The target is a HIRAN domain-containing protein: MKAFITITRLKFHFGSKPFGVGQKVKLVKEPDNEYDSEAIKAELPGLGCAGYVANSPHTVLGDCISAGRLYDKIGDSATVKVVYVLDNAVVCKVKIAEKEKMCGQCIE

The starting binder is a nanobody, numbered sequentially along its chain: QVQLQESGGGLVQAGGSLRLSCAASGSNLSDLAVGWYRQAPGKQREFVAISGEDLQLFAGSVKGRFTISRDNAKNTVYLQMNSLEPEDTAVYYCNVQEGTKQYWGQGTQVTVSA

Predicted structure:
């Protein structure tokens, strides 16, 4: 199953410039986040945290899924791919494997 | 190398429709995501829509009124704008991205009168 997510909060890190179409982005759950128990940070190779998966209706673009809707569909981390870079957000494609047998939550 | 040309703008009464075109040369749009943006006088450029493989996203202000289509034979992406309102008045730009490179057209003016 394919889904799309929105990476936001770019201005508090490196902005949009280090993102490019085709770039792999690592998503890492942040369960100890004081403000959002569903927080998922976005990391770029060599730079660390570059933003967060959007989790509000004001930041989630269009039919992208929120961090809350993604949270239980990935493990503690996942790799996603940039499909479009906006001025203040990045759209990434997430592949969510359909489970044909129980494997916990390690399927990507 | 990639060159984009918007067209189809103009003056239209509120409630009317326009179809904008984004024609490309120097690259094949069939494999690329295409974005539409707009900028009204005195405002920051804002996202309008994205079309790509299995992806169509619209800004909330235009969702349900605007649609995107493609004609790969003409290497062109279209933005169909329906139920236009004066707040839609802006210069509309298309944008294509390859890696970290971004390509912009020169824009086409859309003016919606009351």
């Amino acid at each position: 199953m394919k889904a799309f997510i929105t990476i936001t909060r770019l201005k508090f890190h490196f902005g949009s410039k280090p993102f490019g179409v085709g770039q792999k982005v690592k998503l890492v759950k942040e369960p100890d986040n004081e403000y959002d128990s569903e927080a998922i940070k976005a990391e770029l190779p060599g730079l660390g945290c570059a933003g967060y998966v959007a989790n509000s209706p004001h930041t989630v673009l269009g039919d992208c899924i929120s961090a809350g809707r993604l949270y239980d569909k990935i493990g503690d981390s996942a790799t996603v791919k940039v499909v479009y870079v906006l001025d203040n957000a990045v759209v990434c494609k997430v592949k969510i494997a359909e489970k044909e047998k129980m494997c916990g939550q390690c399927i990507e | 190398q990639v060159q984009l040309q918007e067209s189809g703008g103009g003056l239209v009464q509120a409630g009317g429709s326009l179809r904008l075109s984004c024609a490309a040369s120097g690259s094949n749009l069939s494999d690329l995501a295409v974005g539409w943006y707009r900028q009204a006088p005195g405002k920051q450029r804002e996202f309008v829509a994205i079309s790509g493989e299995d992806l169509q996203l619209f800004a909330g202000s235009v969702k349900g009124r605007f649609t995107i289509s493609r004609d790969n034979a003409k290497n062109t992406v279209y933005l169909q704008m329906n139920s236009l309102e004066p707040e839609d008045t802006a210069v509309y730009y298309c944008n294509v991205q390859e890696g970290t490179k971004q390509y912009w057209g020169q824009g086409t003016q859309v003016t919606v009168s009351a």

All structures and binding outcomes here are computed predictions, not measurements.

What happens with glutamate in place of Asp54, in the binder's CDR2? The substitution is predicted to be tolerated, and the starting design remains the incumbent, the best design so far. Aspartate forms a salt bridge with target Lys2, whereas the longer glutamate only rests against it, suggesting that this bridge is not critical.

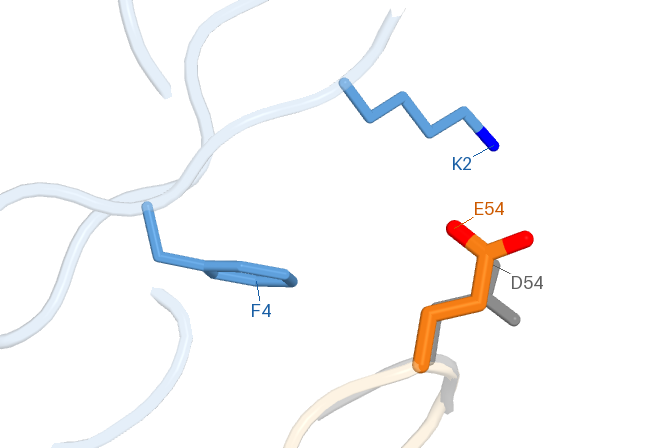
Glutamate (orange) in place of Asp54 (gray), with target Lys2 and Phe4 (blue). Throughout, dashed lines are the polar contacts of just the one model drawn; the description keeps to bonds found in a majority of the models.

How does tyrosine in place of Gly52, also in CDR2, fare? Predicted affinity increases, and this design becomes the incumbent. Glycine has no lasting contact, but the tyrosine ring lies against Phe4 and Val83 on the target's strands, and covering these nonpolar residues probably explains the gain. Binder Glu53 also gains salt bridges to target Lys2 and Lys93, although framework Arg45 and Lys63 lose theirs.

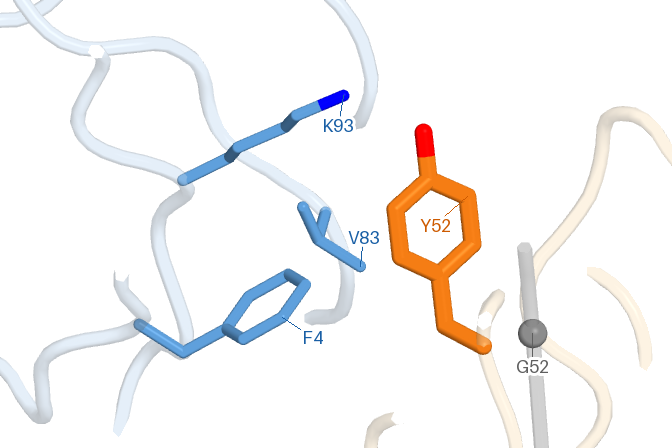
Tyrosine in place of Gly52, with target Phe4, Val83 and Lys93.

What about serine in place of Gly35 in CDR1, with tryptophan in place of Tyr52 and proline in place of Asp54? The combination is predicted to be severely damaging and is dropped. In the incumbent, these positions respectively graze target Tyr84, cover Phe4 and Val83, and pair with Lys2. The variant cannot be placed reliably on the target, so contacts cannot show which substitution is responsible.

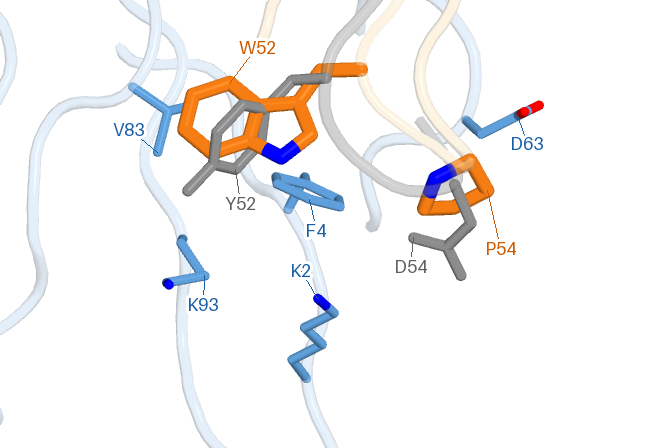
Tryptophan in place of Tyr52 and proline in place of Asp54, with target Lys2, Phe4, Asp63, Val83 and Lys93.

What does leucine in place of Glu53 do in CDR2? It comes out behind in the prediction, so glutamate stays. Leucine cannot pair with target Lys2 and Lys93 and finds no stable partner, while binder Tyr52 loses contact with target Phe4. A negative charge appears to suit this spot beside two lysines.

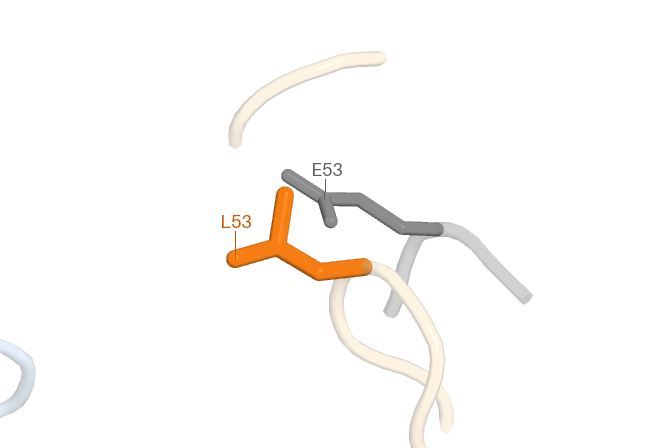
Leucine in place of Glu53, with the old binder overlaid on the new pose.

How does the binder respond to tyrosine in place of Gly35, glycine in place of Tyr52 and leucine in place of Glu53? Predicted affinity decreases sharply, and the incumbent stands. Tyr35 reaches target Tyr84 and Leu86, but the binder shifts, and positions 52 and 53 give up their nonpolar contacts and salt bridges. Earlier trials favor both Tyr52 and Glu53, so Tyr35 need not be the cause.

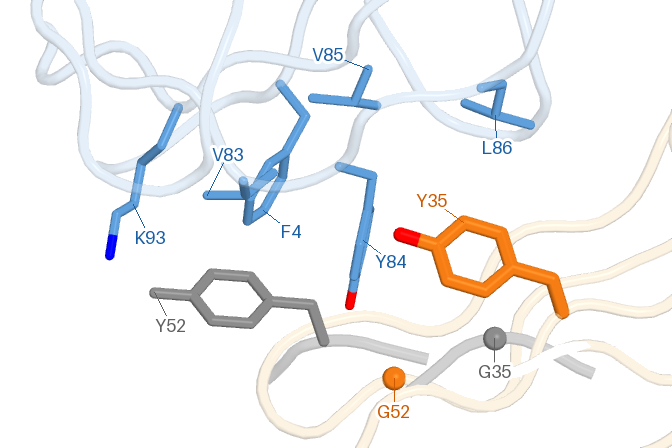
Tyrosine in place of Gly35 and glycine in place of Tyr52, with target Phe4, Val83, Tyr84, Val85, Leu86 and Lys93.

What follows from arginine in place of Gln56 and serine in place of Leu57 in CDR2, plus phenylalanine in place of Thr100 in CDR3? The set is predicted to be advantageous, and all three are carried forward. Threonine only brushes a target loop, whereas phenylalanine settles against its Pro18, Phe19 and Gly20. Arg56 stays peripheral, and Ser57 keeps target Leu61 but loses Gly62. The new ring is the likeliest source of the gain, though this trial does not isolate it.

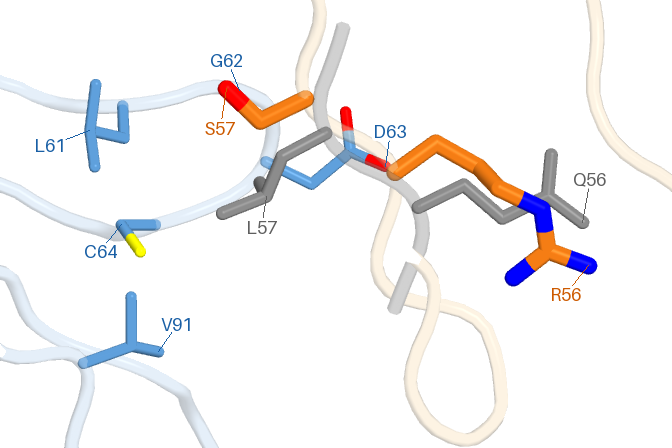
Serine in place of Leu57 and arginine in place of Gln56, with target Leu61, Gly62, Asp63, Cys64 and Val91.

And glycine in place of Arg56, with tyrosine in place of Asn95 in CDR3? This design is far inferior by the score and is discarded. Asn95 donates or accepts a hydrogen bond with target Tyr84, while its bulky replacement holds no steady contact. Binder Tyr37 also loses its hydrogen bond to that residue, and Gln97 its packing there. Since position 56 hardly meets the target, disruption around Tyr84 is the more plausible cause.

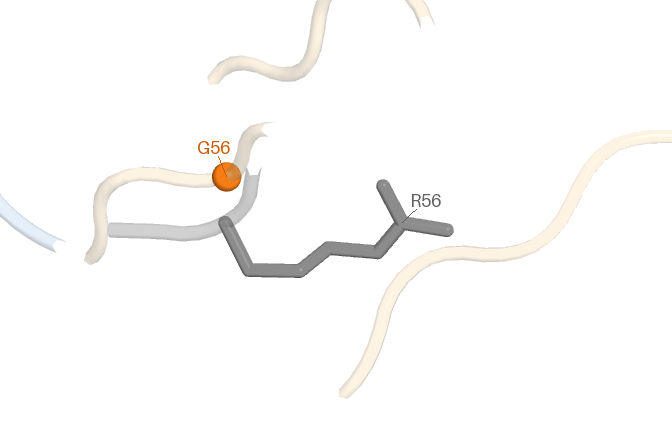
Glycine in place of Arg56 in the binder.

Where do methionine in place of Leu55 in CDR2 and valine in place of Gly99 in CDR3 lead? Predicted affinity decreases, and neither is kept. Methionine meets target Phe4 and Asp63 just as leucine does. Valine, however, loses glycine's backbone hydrogen bond to target Val21, and neighboring Phe100 slips off target Pro18 and Phe19. A branched side chain may disfavor the loop shape that glycine allows.

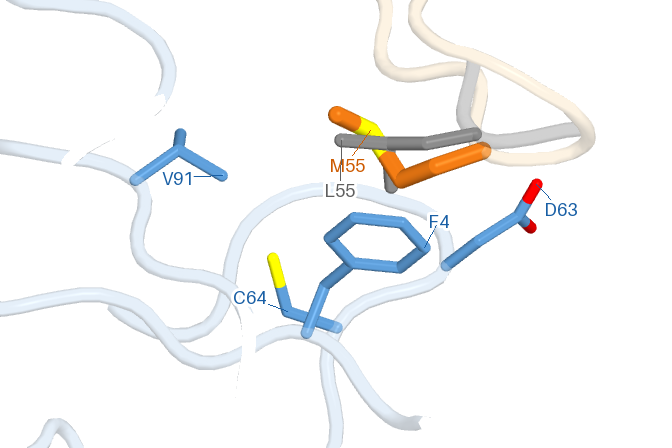
Methionine in place of Leu55, with target Phe4, Asp63, Cys64 and Val91.

What is the effect of aspartate in place of Asn28, in CDR1? The prediction is about level, so the incumbent stays. Neither residue makes a lasting contact with the target, which probably leaves the added charge without a partner.

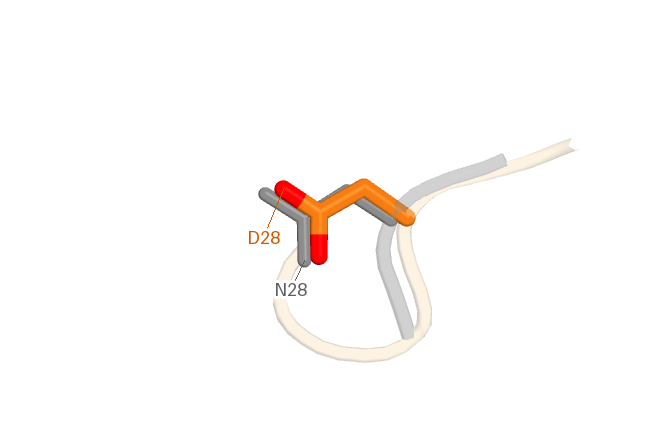
Aspartate in place of Asn28 in the binder.

How does CDR2 take methionine in place of Asp54, tyrosine in place of Arg56 and phenylalanine in place of Ser57? The trio is predicted to be damaging and is set aside. Positions 54 and 56 only skim the target before and after. Phe57 adds contact with target Gly62, and binder Tyr52 gains a hydrogen bond to target Lys93, so the contacts do not explain the decline.

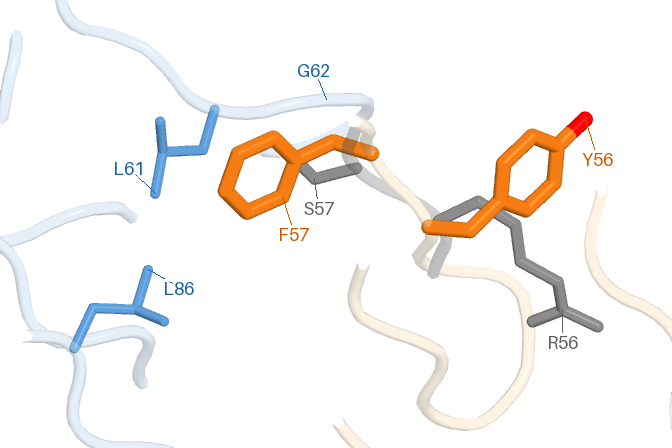
Phenylalanine in place of Ser57 and tyrosine in place of Arg56, with target Leu61, Gly62 and Leu86.

What comes of isoleucine in place of both Tyr52 and Arg56? The pair is predicted to be tolerated, without displacing the incumbent. Ile52 retains target Phe4 and Val83 and adds Tyr84 and Val91, while Ile56 remains at the margin. Position 52 therefore seems to need nonpolar bulk more than an aromatic ring as such.

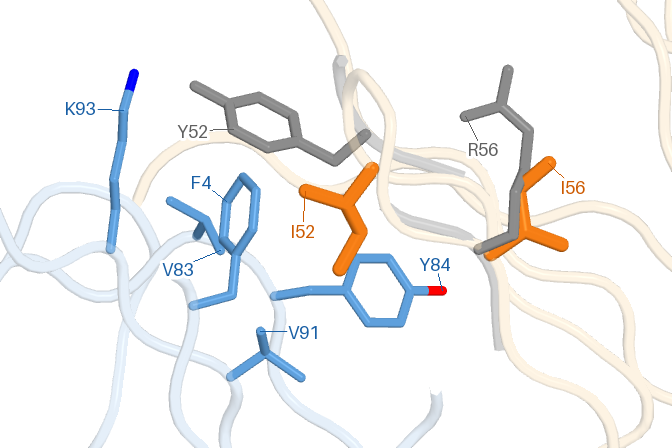
Isoleucine in place of Tyr52 and Arg56, with target Phe4, Val83, Tyr84, Val91 and Lys93.

What about tyrosine in place of Ile50 in CDR2, with asparagine in place of Gly99? The variant comes out behind in the prediction and is not retained. Tyr50 keeps target Tyr84 and reaches Val91, and Asn99 preserves the backbone bond to target Val21. Binder Ser57 does lose target Leu61, but the contacts do not clearly implicate either substitution.

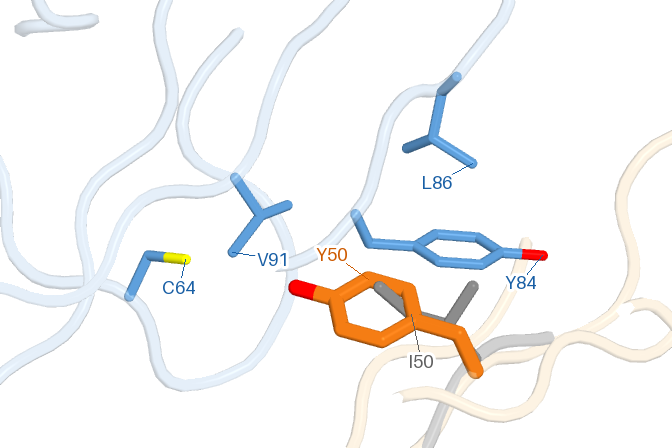
Tyrosine in place of Ile50, with target Cys64, Tyr84, Leu86 and Val91.

How do tryptophan in place of Leu55 and serine in place of Gly99 compare with the incumbent? They are inferior by the score, and both are dropped. Tryptophan adds target Leu61, Cys64 and Val91 to leucine's contacts, and serine keeps the backbone bond to target Val21, leaving the setback unexplained. All three designs that replace Gly99 fall behind, which hints at a preference for glycine, although each carries another substitution.

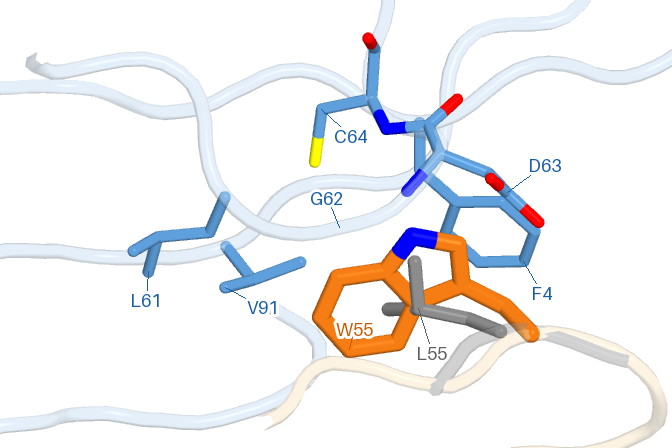
Tryptophan in place of Leu55, with target Phe4, Leu61, Gly62, Asp63, Cys64 and Val91.

What happens with isoleucine in place of Ser57 and, in CDR3, glutamine in place of Lys101? This design comes out ahead in the prediction and becomes the incumbent. Isoleucine covers target Gly62 as well as Leu61, while binder Ile50 and Gln97 regain target Leu86 and Val21, respectively. Position 101 has no stable contact either way. Better packing at 57 is a reasonable explanation, but removing the lysine's charge could also contribute.

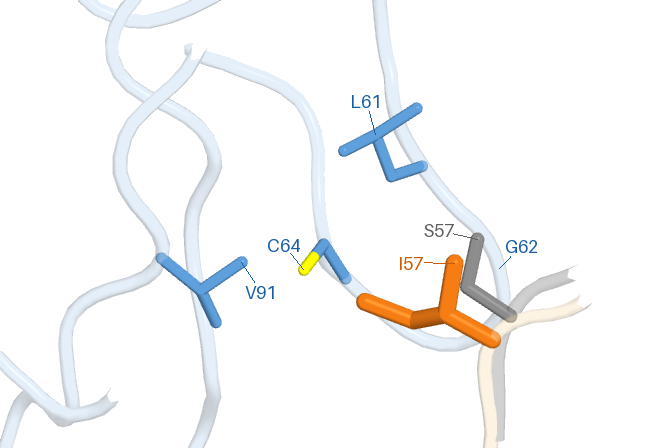
Isoleucine in place of Ser57, with target Leu61, Gly62, Cys64 and Val91.

How does aspartate in place of Asn28 fare on this new incumbent? Predicted affinity is essentially unchanged, and asparagine stays. As before, neither side chain engages the target.

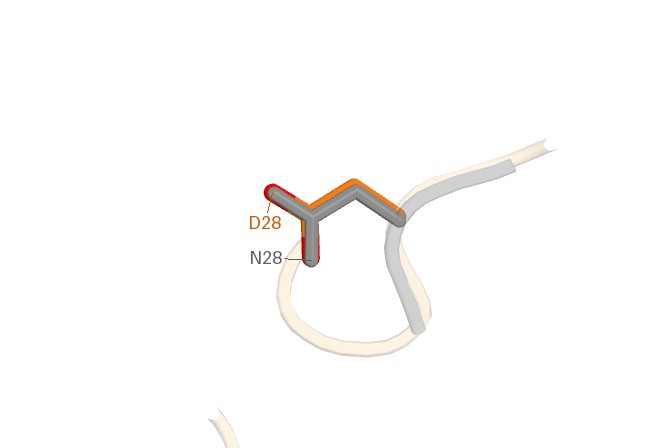
Aspartate in place of Asn28 in the binder.

And what does glutamate in place of Asp54 do in this setting? It is about equal by the score, so aspartate is retained. Here both acids form a salt bridge with target Lys2, and the extra length brings no evident benefit.

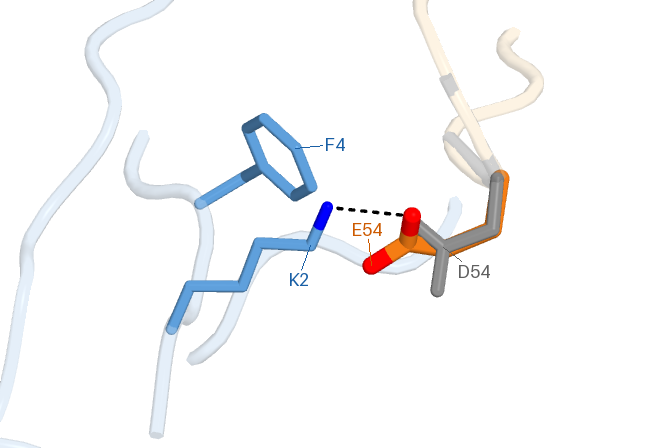
Glutamate in place of Asp54, with target Lys2 and Phe4.

The best design overall carries Tyr52, Arg56, Ile57, Phe100 and Gln101. It is predicted to be far superior to the start, and its interface is modelled with confidence.

Its sequence is: QVQLQESGGGLVQAGGSLRLSCAASGSNLSDLAVGWYRQAPGKQREFVAISYEDLRIFAGSVKGRFTISRDNAKNTVYLQMNSLEPEDTAVYYCNVQEGFQQYWGQGTQVTVSA

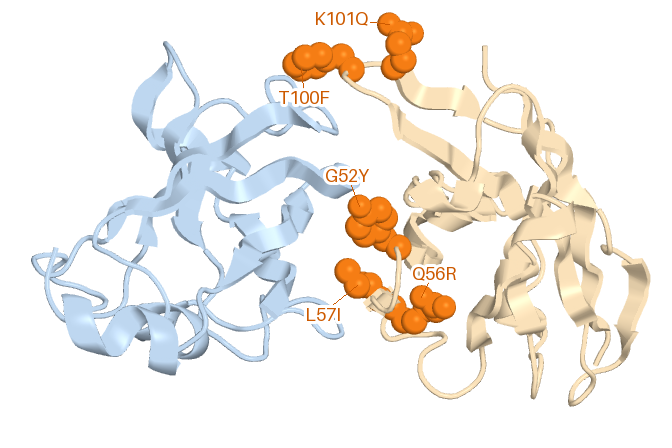
The final complex, with the target pale blue, the binder pale orange and side chains that differ from the start as orange spheres.

The predictions favor a binder that covers the nonpolar residues on the target's strands. Binder Ala33, Tyr37, Ile50 and Gln97 surround target Tyr84, with hydrogen bonds from Tyr37 and Asn95, while Phe47 and Ile50 cover target Leu86. The clearest preferences are for tyrosine or similar nonpolar bulk at 52, against target Phe4 and Val83, and glutamate at 53, facing target Lys2 and Lys93. Either acid serves at 54.

With less certainty, since the substitutions came in groups, the predictions favor leucine at 55, isoleucine at 57 against target Leu61 and Gly62, and glycine at 99 followed by phenylalanine along the target loop from Pro18 to Val21. They argue against replacing Glu53 with leucine and, more tentatively, against enlarging Gly35, Ile50, Asn95 or Gly99. A bigger side chain that touches more of the target is no guarantee of higher predicted affinity.